Engineer: The target is the MIP18 family-like domain-containing protein from Bacillus sp. M6-12, with this sequence: MENNSMIITNEKQSIIRNILSEVVDPCSVAMGVPLNVLDMGLLKNIEEKENGEVAIHLRITSPMCTMVSYFIKEIEERTNEFPGIGNVICVVDNGIEWEPGMMTKEAVQKRMDYLHSLDRKMSRKIT

The starting minibinder is: PEYRFARADLEEEYRYYEENEDRFARELRRRLRETSDPEWREYLRFEILQVRALVRYFRRLLEAQ

Analyst: The structures and binding effects discussed here all come from predictions rather than measurements.

Engineer: The first candidate gives the binder P1->W, Y17->N and A53->L. How does it compare with the start?

Analyst: It is predicted to diminish binding, so the starting binder remains the working design. W1 reaches the target's V24, P26 and V29, but N17 in helix 1 gives up tyrosine's hydrogen bond to target T66 and its packing against T66 and M67. In helix 2, binder positions 53 and 54 both lose target A30, perhaps because leucine is too bulky for alanine's place.

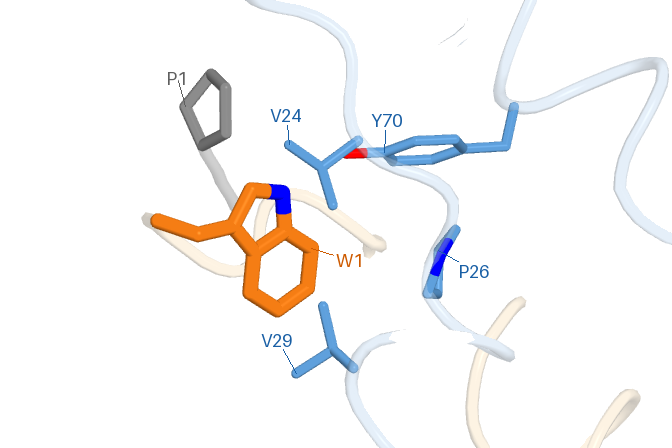
P1->W near target V24, P26 and V29, with the old binder laid onto the new pose, the old side chain gray, the new one orange and target residues blue. The close-ups each come from a single predicted structure, whose polar contacts are dashed; only those that persist from model to model count as bonds in the text.

Engineer: What about Y3->H, E42->W and A53->F?

Analyst: These mutations are also predicted to diminish binding. In helix 2, W42 adds target R111 and L115 to glutamate's contact with M112, while loop position 3 still has no steady partner. Binder positions 53 and 54 again lose target A30, which suggests that a small residue at 53 lets the helix sit close.

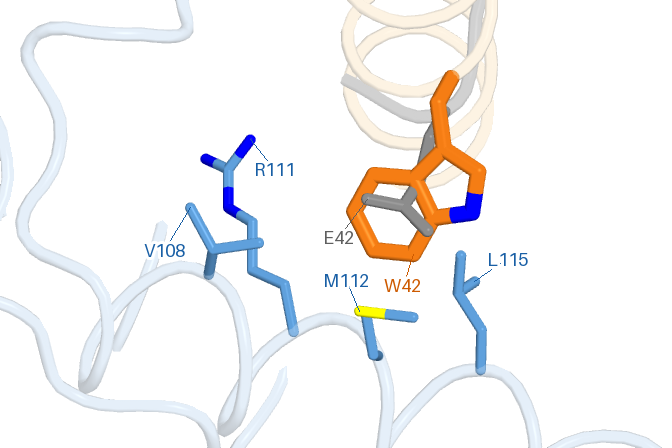
E42->W beside target V108, R111, M112 and L115.

Engineer: How do P1->D, D9->P and Y43->Q fare?

Analyst: They are predicted to diminish binding sharply. P9 removes a salt bridge to target K73, and proline may also distort helix 1. In helix 2, Q43 keeps target W98 and P100 and hydrogen-bonds to R111, but no longer rests against that arginine, which also loses its salt bridge with binder E47. The damage cannot be assigned to one mutation.

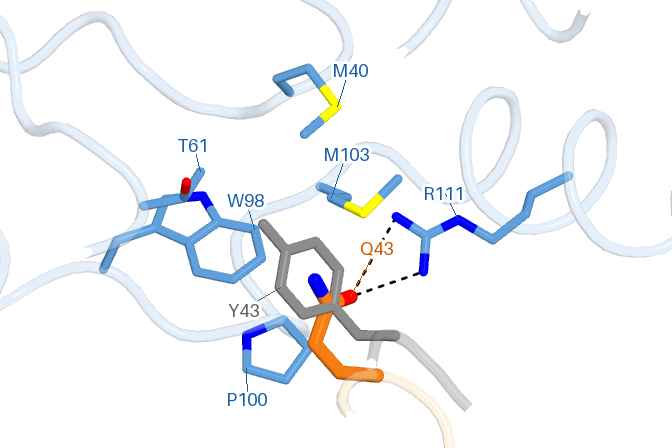
Y43->Q among target W98, P100 and R111.

Engineer: Suppose the mutations are Y43->H, F46->W and Q50->E, all in helix 2.

Analyst: Predicted binding stays about level. H43 holds target W98 and P100 and hydrogen-bonds to R111, while W46 covers the same target residues as phenylalanine: M31, V33, R111, Y114 and L115. E50 puts a negative charge near target D25, and binder E47 loses its salt bridge. New contacts from binder E13 to target T66 and M67 may compensate. Nothing is carried forward.

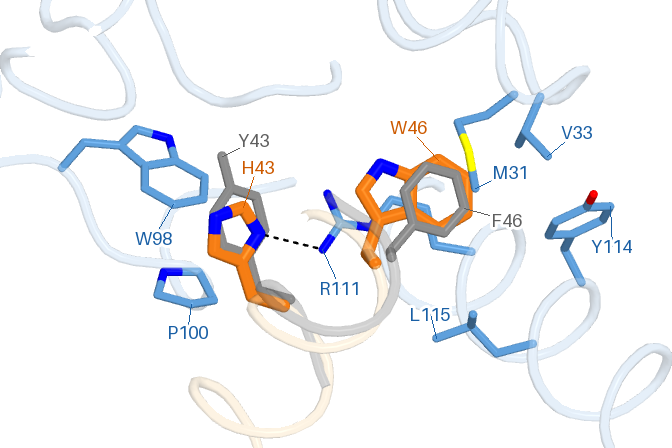
F46->W and Y43->H with target M31, W98, P100, R111 and Y114.

Engineer: And Y3->H with E42->L and Y57->F?

Analyst: That is predicted to leave binding essentially unchanged. L42 touches target L115 as well as M112, and H3 finds no lasting partner. Late in helix 2, F57 lies against target V29 and A30 just as tyrosine does, so the hydroxyl seems dispensable on this nonpolar patch.

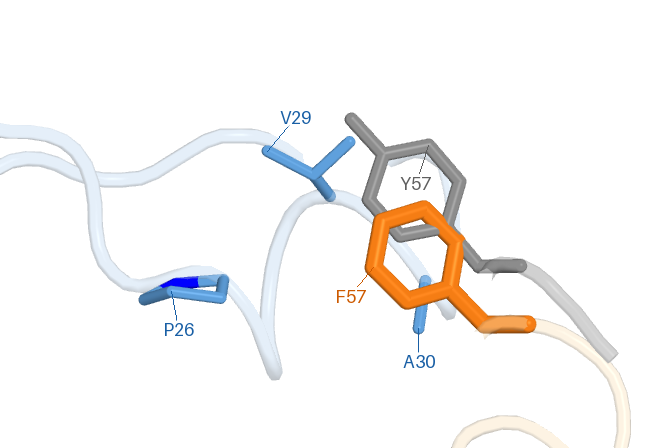
Y57->F next to target P26, V29 and A30.

Engineer: What comes of Y17->T, F46->L and Q50->Y?

Analyst: The combination is predicted to diminish binding greatly. The candidate cannot be placed reliably on the target, so its contacts are unknown. The original residues meet target T66 and M67 from helix 1 and the surface around M31 from helix 2, so both helices may lose their fit at once.

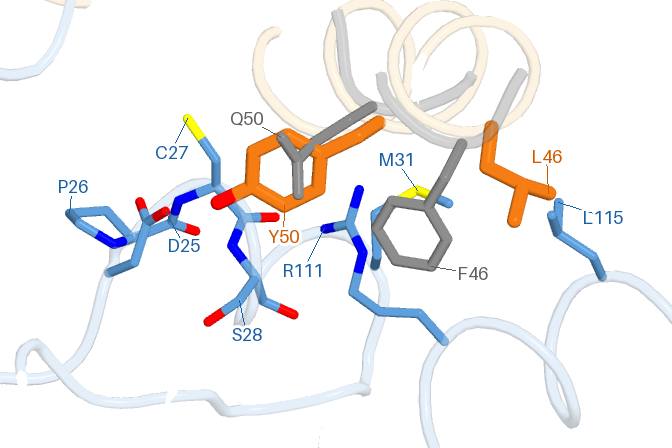
F46->L and Q50->Y, laid onto the earlier design's pose, near target C27, M31, R111 and L115.

Engineer: Where do E27->G, Y43->I and L54->V lead?

Analyst: They are predicted to diminish binding. I43 retains target W98 and P100 but loses R111 altogether, while V54 preserves leucine's contacts with target C27 and A30. Position 27 has no steady contact either way, though glycine could loosen helix 1, where Y17 loses its hydrogen bond to target T66. Added packing from binder Y3 and F5 is apparently not enough.

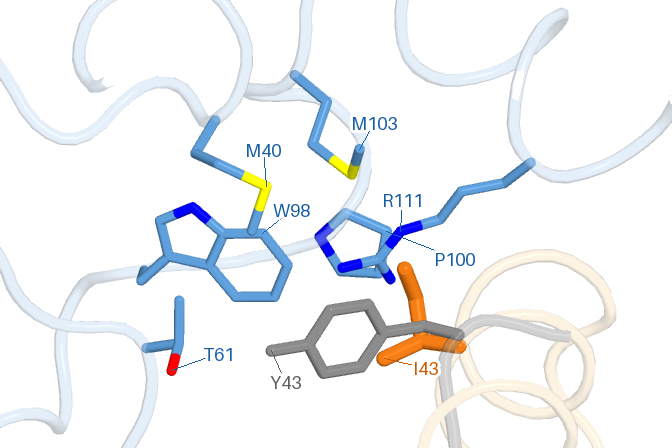
Y43->I alongside target W98, P100 and R111.

Engineer: Take P1->I, E47->Q and L49->N.

Analyst: Binding is predicted to diminish. In helix 2, neutral Q47 drops the salt bridge to target R111, and N49 only grazes target M31, Y114 and L118, whereas leucine sits against M31. A polar amide probably suits that greasy surface poorly. I1 makes no steady contact, and binder D9 loses its bridge to target K73.

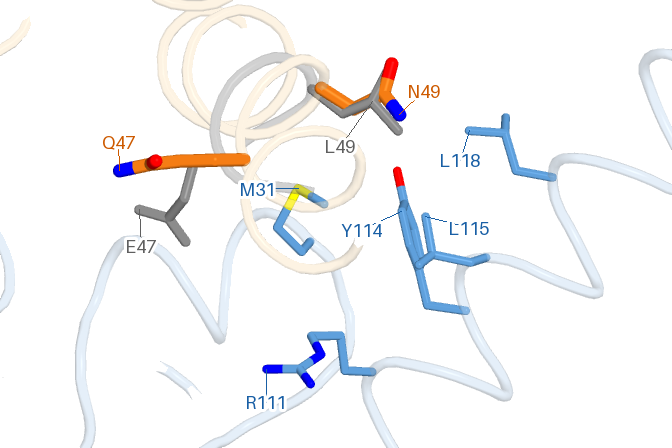
L49->N and E47->Q facing target M31, R111, Y114 and L118.

Engineer: How about E42->M together with F46->W and Q50->E?

Analyst: Little change in binding is predicted. M42 stays on target M112, W46 fills phenylalanine's site, and E50 keeps target C27 and M31. Target R111 loses its packing with binder Y43 and its salt bridge with binder E47, with no clear net cost.

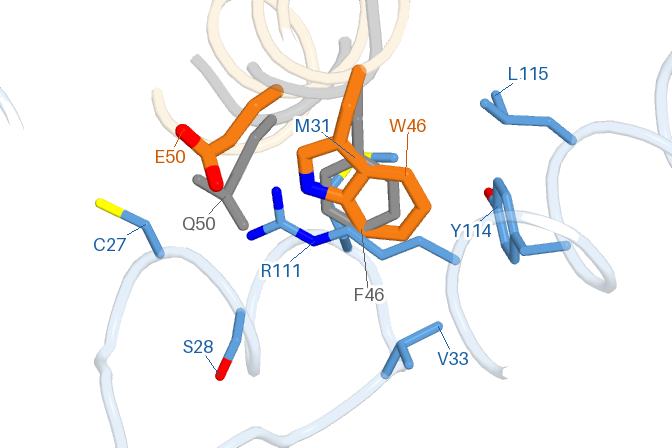
F46->W and Q50->E among target C27, M31, V33, R111 and Y114.

Engineer: What if F46->W comes with Y17->S and E39->W?

Analyst: The prediction is for roughly unchanged binding. S17 gives up target T66 and M67, and W46 loses target L115. Early in helix 2, however, W39 settles on target V108, whereas glutamate only brushes P100 and G101. Binder E42 also takes over the bridge to target R111 from binder E47. Gains and losses may cancel.

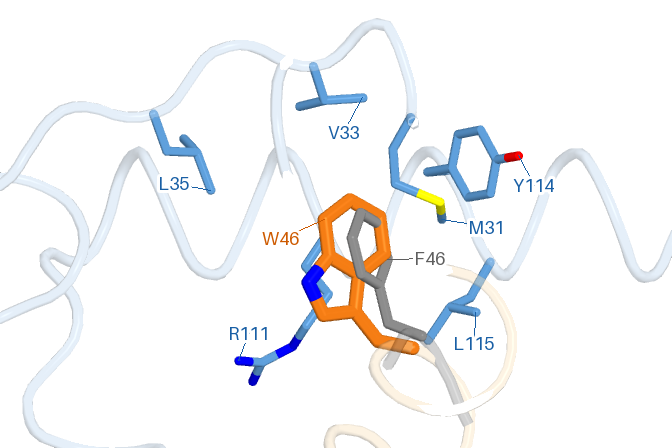
F46->W surrounded by target M31, V33, R111, Y114 and L115.

Engineer: What is the effect of Y17->S, Y43->V and F46->D?

Analyst: Binding is predicted to diminish steeply, and no dependable arrangement of the complex emerges. The mutations strip away aromatic rings that cover target T66 and M67, W98 and P100, and the site between M31 and L115. Aspartate at binder position 46 would plausibly be costly to bury in that largely nonpolar site.

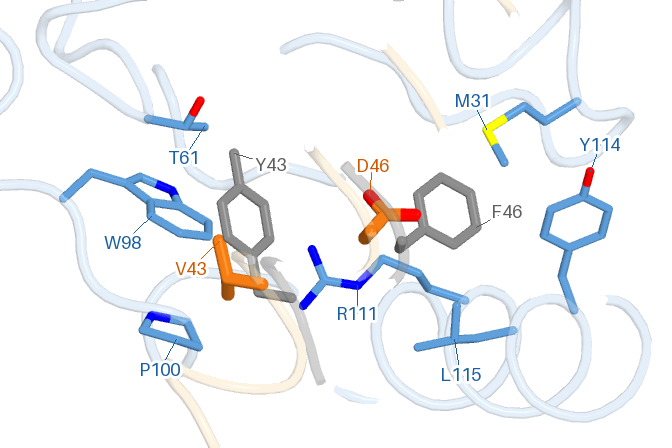
Y43->V and F46->D with target M31, W98, P100, R111 and L115.

Engineer: And the candidate with P1->K, E42->L and E47->D?

Analyst: Predicted binding holds about steady, and the working design is still the starting one. L42 again adds target L115 to M112, and K1 has no stable partner. The shorter D47 no longer pairs with target R111, which suggests that this salt bridge is not essential.

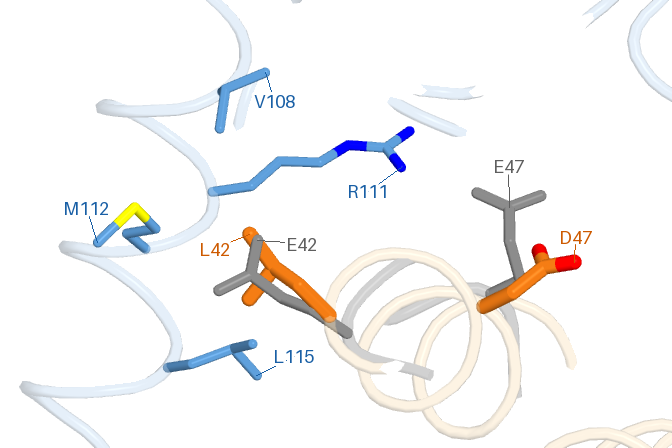
E42->L and E47->D near target R111, M112 and L115.

Engineer: How do E13->W, Y17->H and R56->E compare?

Analyst: They are predicted to boost binding, and all three enter the working design. In helix 1, E13 has no steady contact, but W13 lies against target M67 and Y70, whose sulfur-containing and aromatic side chains suit an indole ring. H17 lets go of target M67 while keeping the hydrogen bond and packing with T66. Position 56 stays free of steady contacts, and binder P1 gains target V29. W13 offers a plausible explanation, though no candidate isolates it.

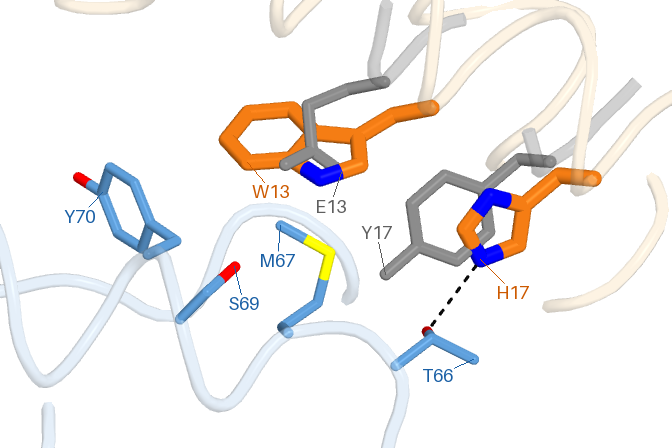
Y17->H and E13->W beside target T66, M67, S69 and Y70.

Engineer: From that working design, what do F46->M, Q50->S and Y57->I do?

Analyst: They are predicted to diminish binding severely. M46 touches only target M112 and L115, abandoning most of phenylalanine's site. S50 loses target C27, and I57 trades target V29 for M31. The binder shifts, and its H17 loses the hydrogen bond to target T66. The larger original side chains probably help hold helix 2 in register.

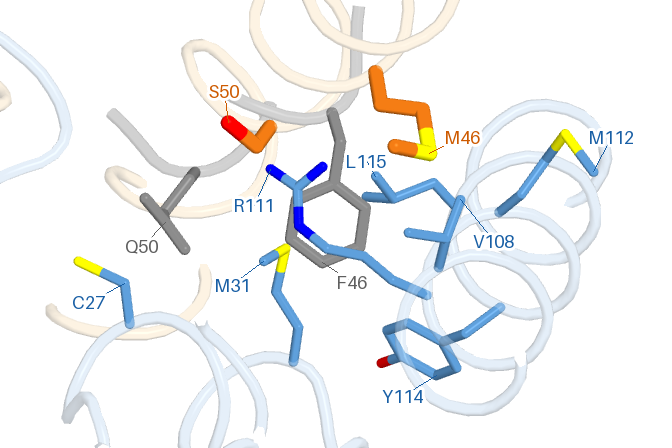
F46->M and Q50->S with target C27, M31, M112 and L115.

Engineer: Consider P1->L, F46->W and E47->I.

Analyst: This set is predicted to diminish binding. L1 only skims target V24 and V29, where proline now rests. W46 keeps target R111 and L115 but exchanges M31, V33 and Y114 for L35 and M103. I47 cannot form the bridge to target R111, which passes to binder E42. How tryptophan sits at 46 may depend on its neighbours.

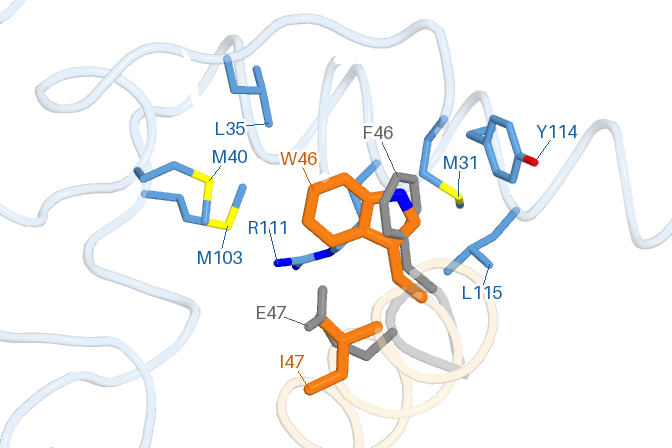
F46->W and E47->I among target M31, L35, M103, R111 and L115.

Engineer: What happens with H17->L, E39->I and E42->F?

Analyst: Binding is expected to stay much the same, so they are not kept. L17 touches target T66 without a hydrogen bond, I39 gains firmer contact with target P100, and F42 remains on target M112. Meanwhile binder Y16 loses target T66, and binder W40 loses target W98. The extra hydrophobic surface brings no evident net benefit.

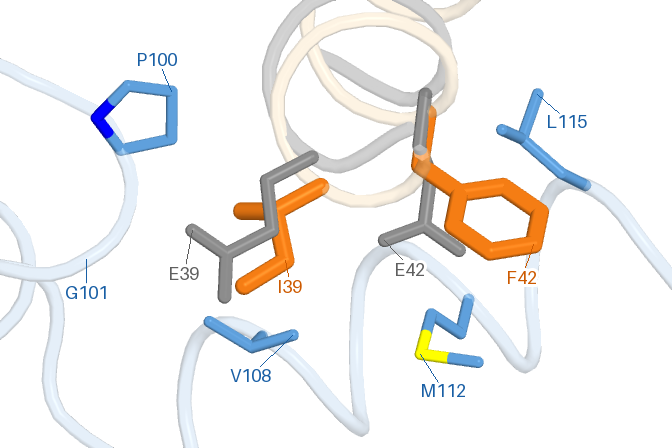
E42->F and E39->I near target P100, G101, V108 and M112.

Engineer: How does a candidate carrying E39->Y, Y43->W and F46->V do?

Analyst: Its mutations are predicted to diminish binding. W43 keeps tyrosine's contacts and adds target M40, T61 and M103, while Y39 scarcely reaches target P100. The small V46 loses target M31, V33 and Y114, and binder L49 and A53 also come off target M31. A bigger ring at 43 apparently cannot make up for those losses.

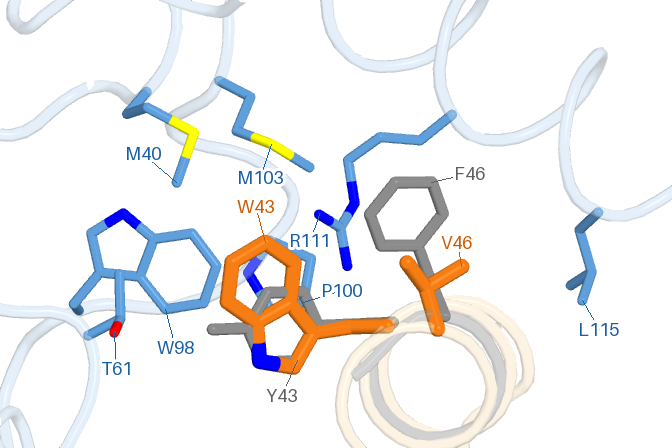
Y43->W and F46->V with target M40, T61, W98, M103 and R111.

Engineer: What about F5->L, Y16->F and W40->Y?

Analyst: Together they are predicted to diminish binding. In the opening loop, L5 keeps target Y70 but loses P26. In helix 1, F16 still meets target T66, although binder H17 loses its hydrogen bond there. In helix 2, Y40 touches only target P100, whereas tryptophan also spans W98 and E99. The smaller side chains may cover too little surface.

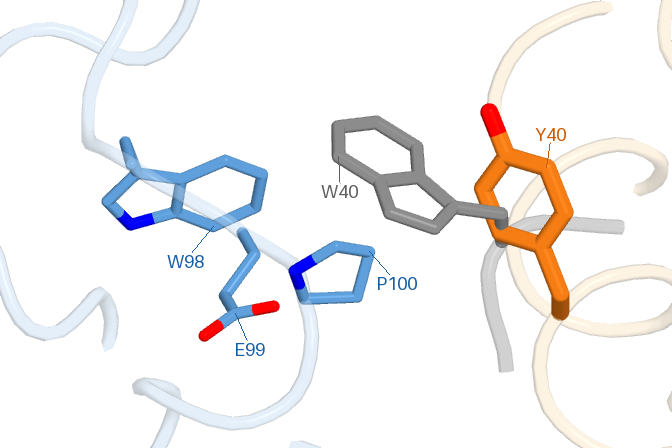
W40->Y against target W98, E99 and P100.

Engineer: And H17->Y, Y43->H and F46->W?

Analyst: These are predicted to boost binding, and the candidate becomes the working design. Y17 rests on target T66 without histidine's hydrogen bond, while binder Y16 gains one to the backbone of target M64. H43 keeps target W98 and P100 and hydrogen-bonds to R111, though binder E47 loses its salt bridge. W46 meets all of phenylalanine's partners, perhaps filling the site more fully. The same H43 and W46 give no predicted gain alongside Q50->E in the starting binder, so context seems to matter, and the contacts do not single out a cause.

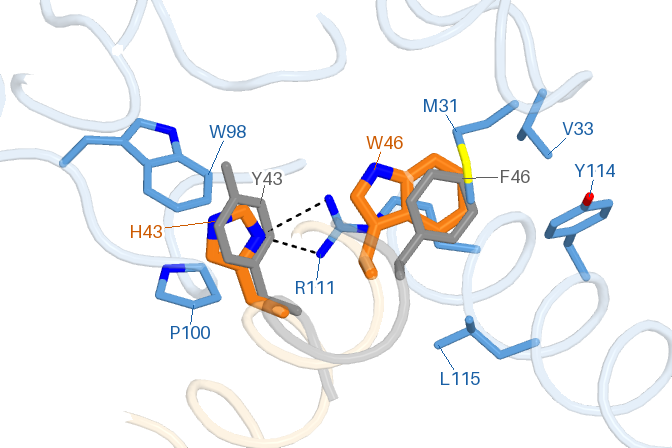
F46->W and Y43->H amid target M31, V33, W98, P100, R111 and L115.

Engineer: Which design is best overall?

Analyst: That one, which is predicted to bind far better than the start. It carries E13->W, Y43->H, F46->W and R56->E, with position 17 back to tyrosine: PEYRFARADLEEWYRYYEENEDRFARELRRRLRETSDPEWREHLRWEILQVRALVEYFRRLLEAQ

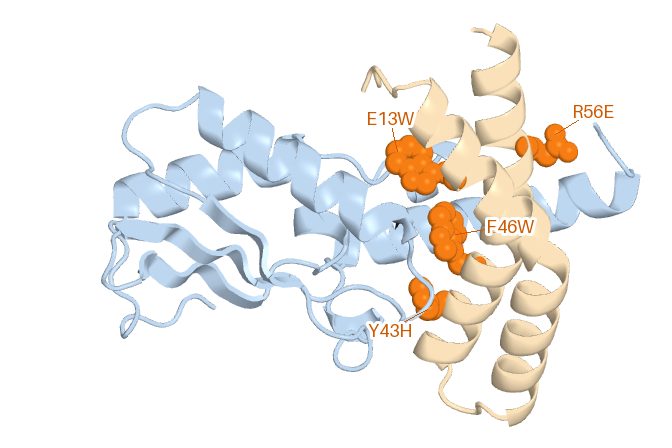
The whole final complex, with the target pale blue, the binder pale orange and side chains that differ from the start as orange spheres.

Engineer: So what does this target want from a binder?

Analyst: The predictions favor broad aromatic packing, although grouped mutations make each preference an inference. Helix 2 carries most of the interface. It does best with tryptophan or phenylalanine at 46, between target M31 and L115, and with tryptophan at 40 and histidine or tyrosine at 43, over target W98 and P100. Binder L49, Q50, a small A53, L54 and a ring at 57 cover the target from C27 to M31, while binder R45 pairs with target D119.

In helix 1, the predictions favor W13 against target M67 and Y70, with Y16 and Y17 beside target T66. The binder's P1, Y3 and F5 add packing around target V24, P26 and V29. Binder positions 39 and 42 seem tolerant, and the salt bridge from 47 appears optional, though both candidates without an acid there fare worse. The predictions argue against a nonaromatic residue at 46, a branched aliphatic one at 43, bulk at 53, a polar residue at 49, and proline or glycine within helix 1.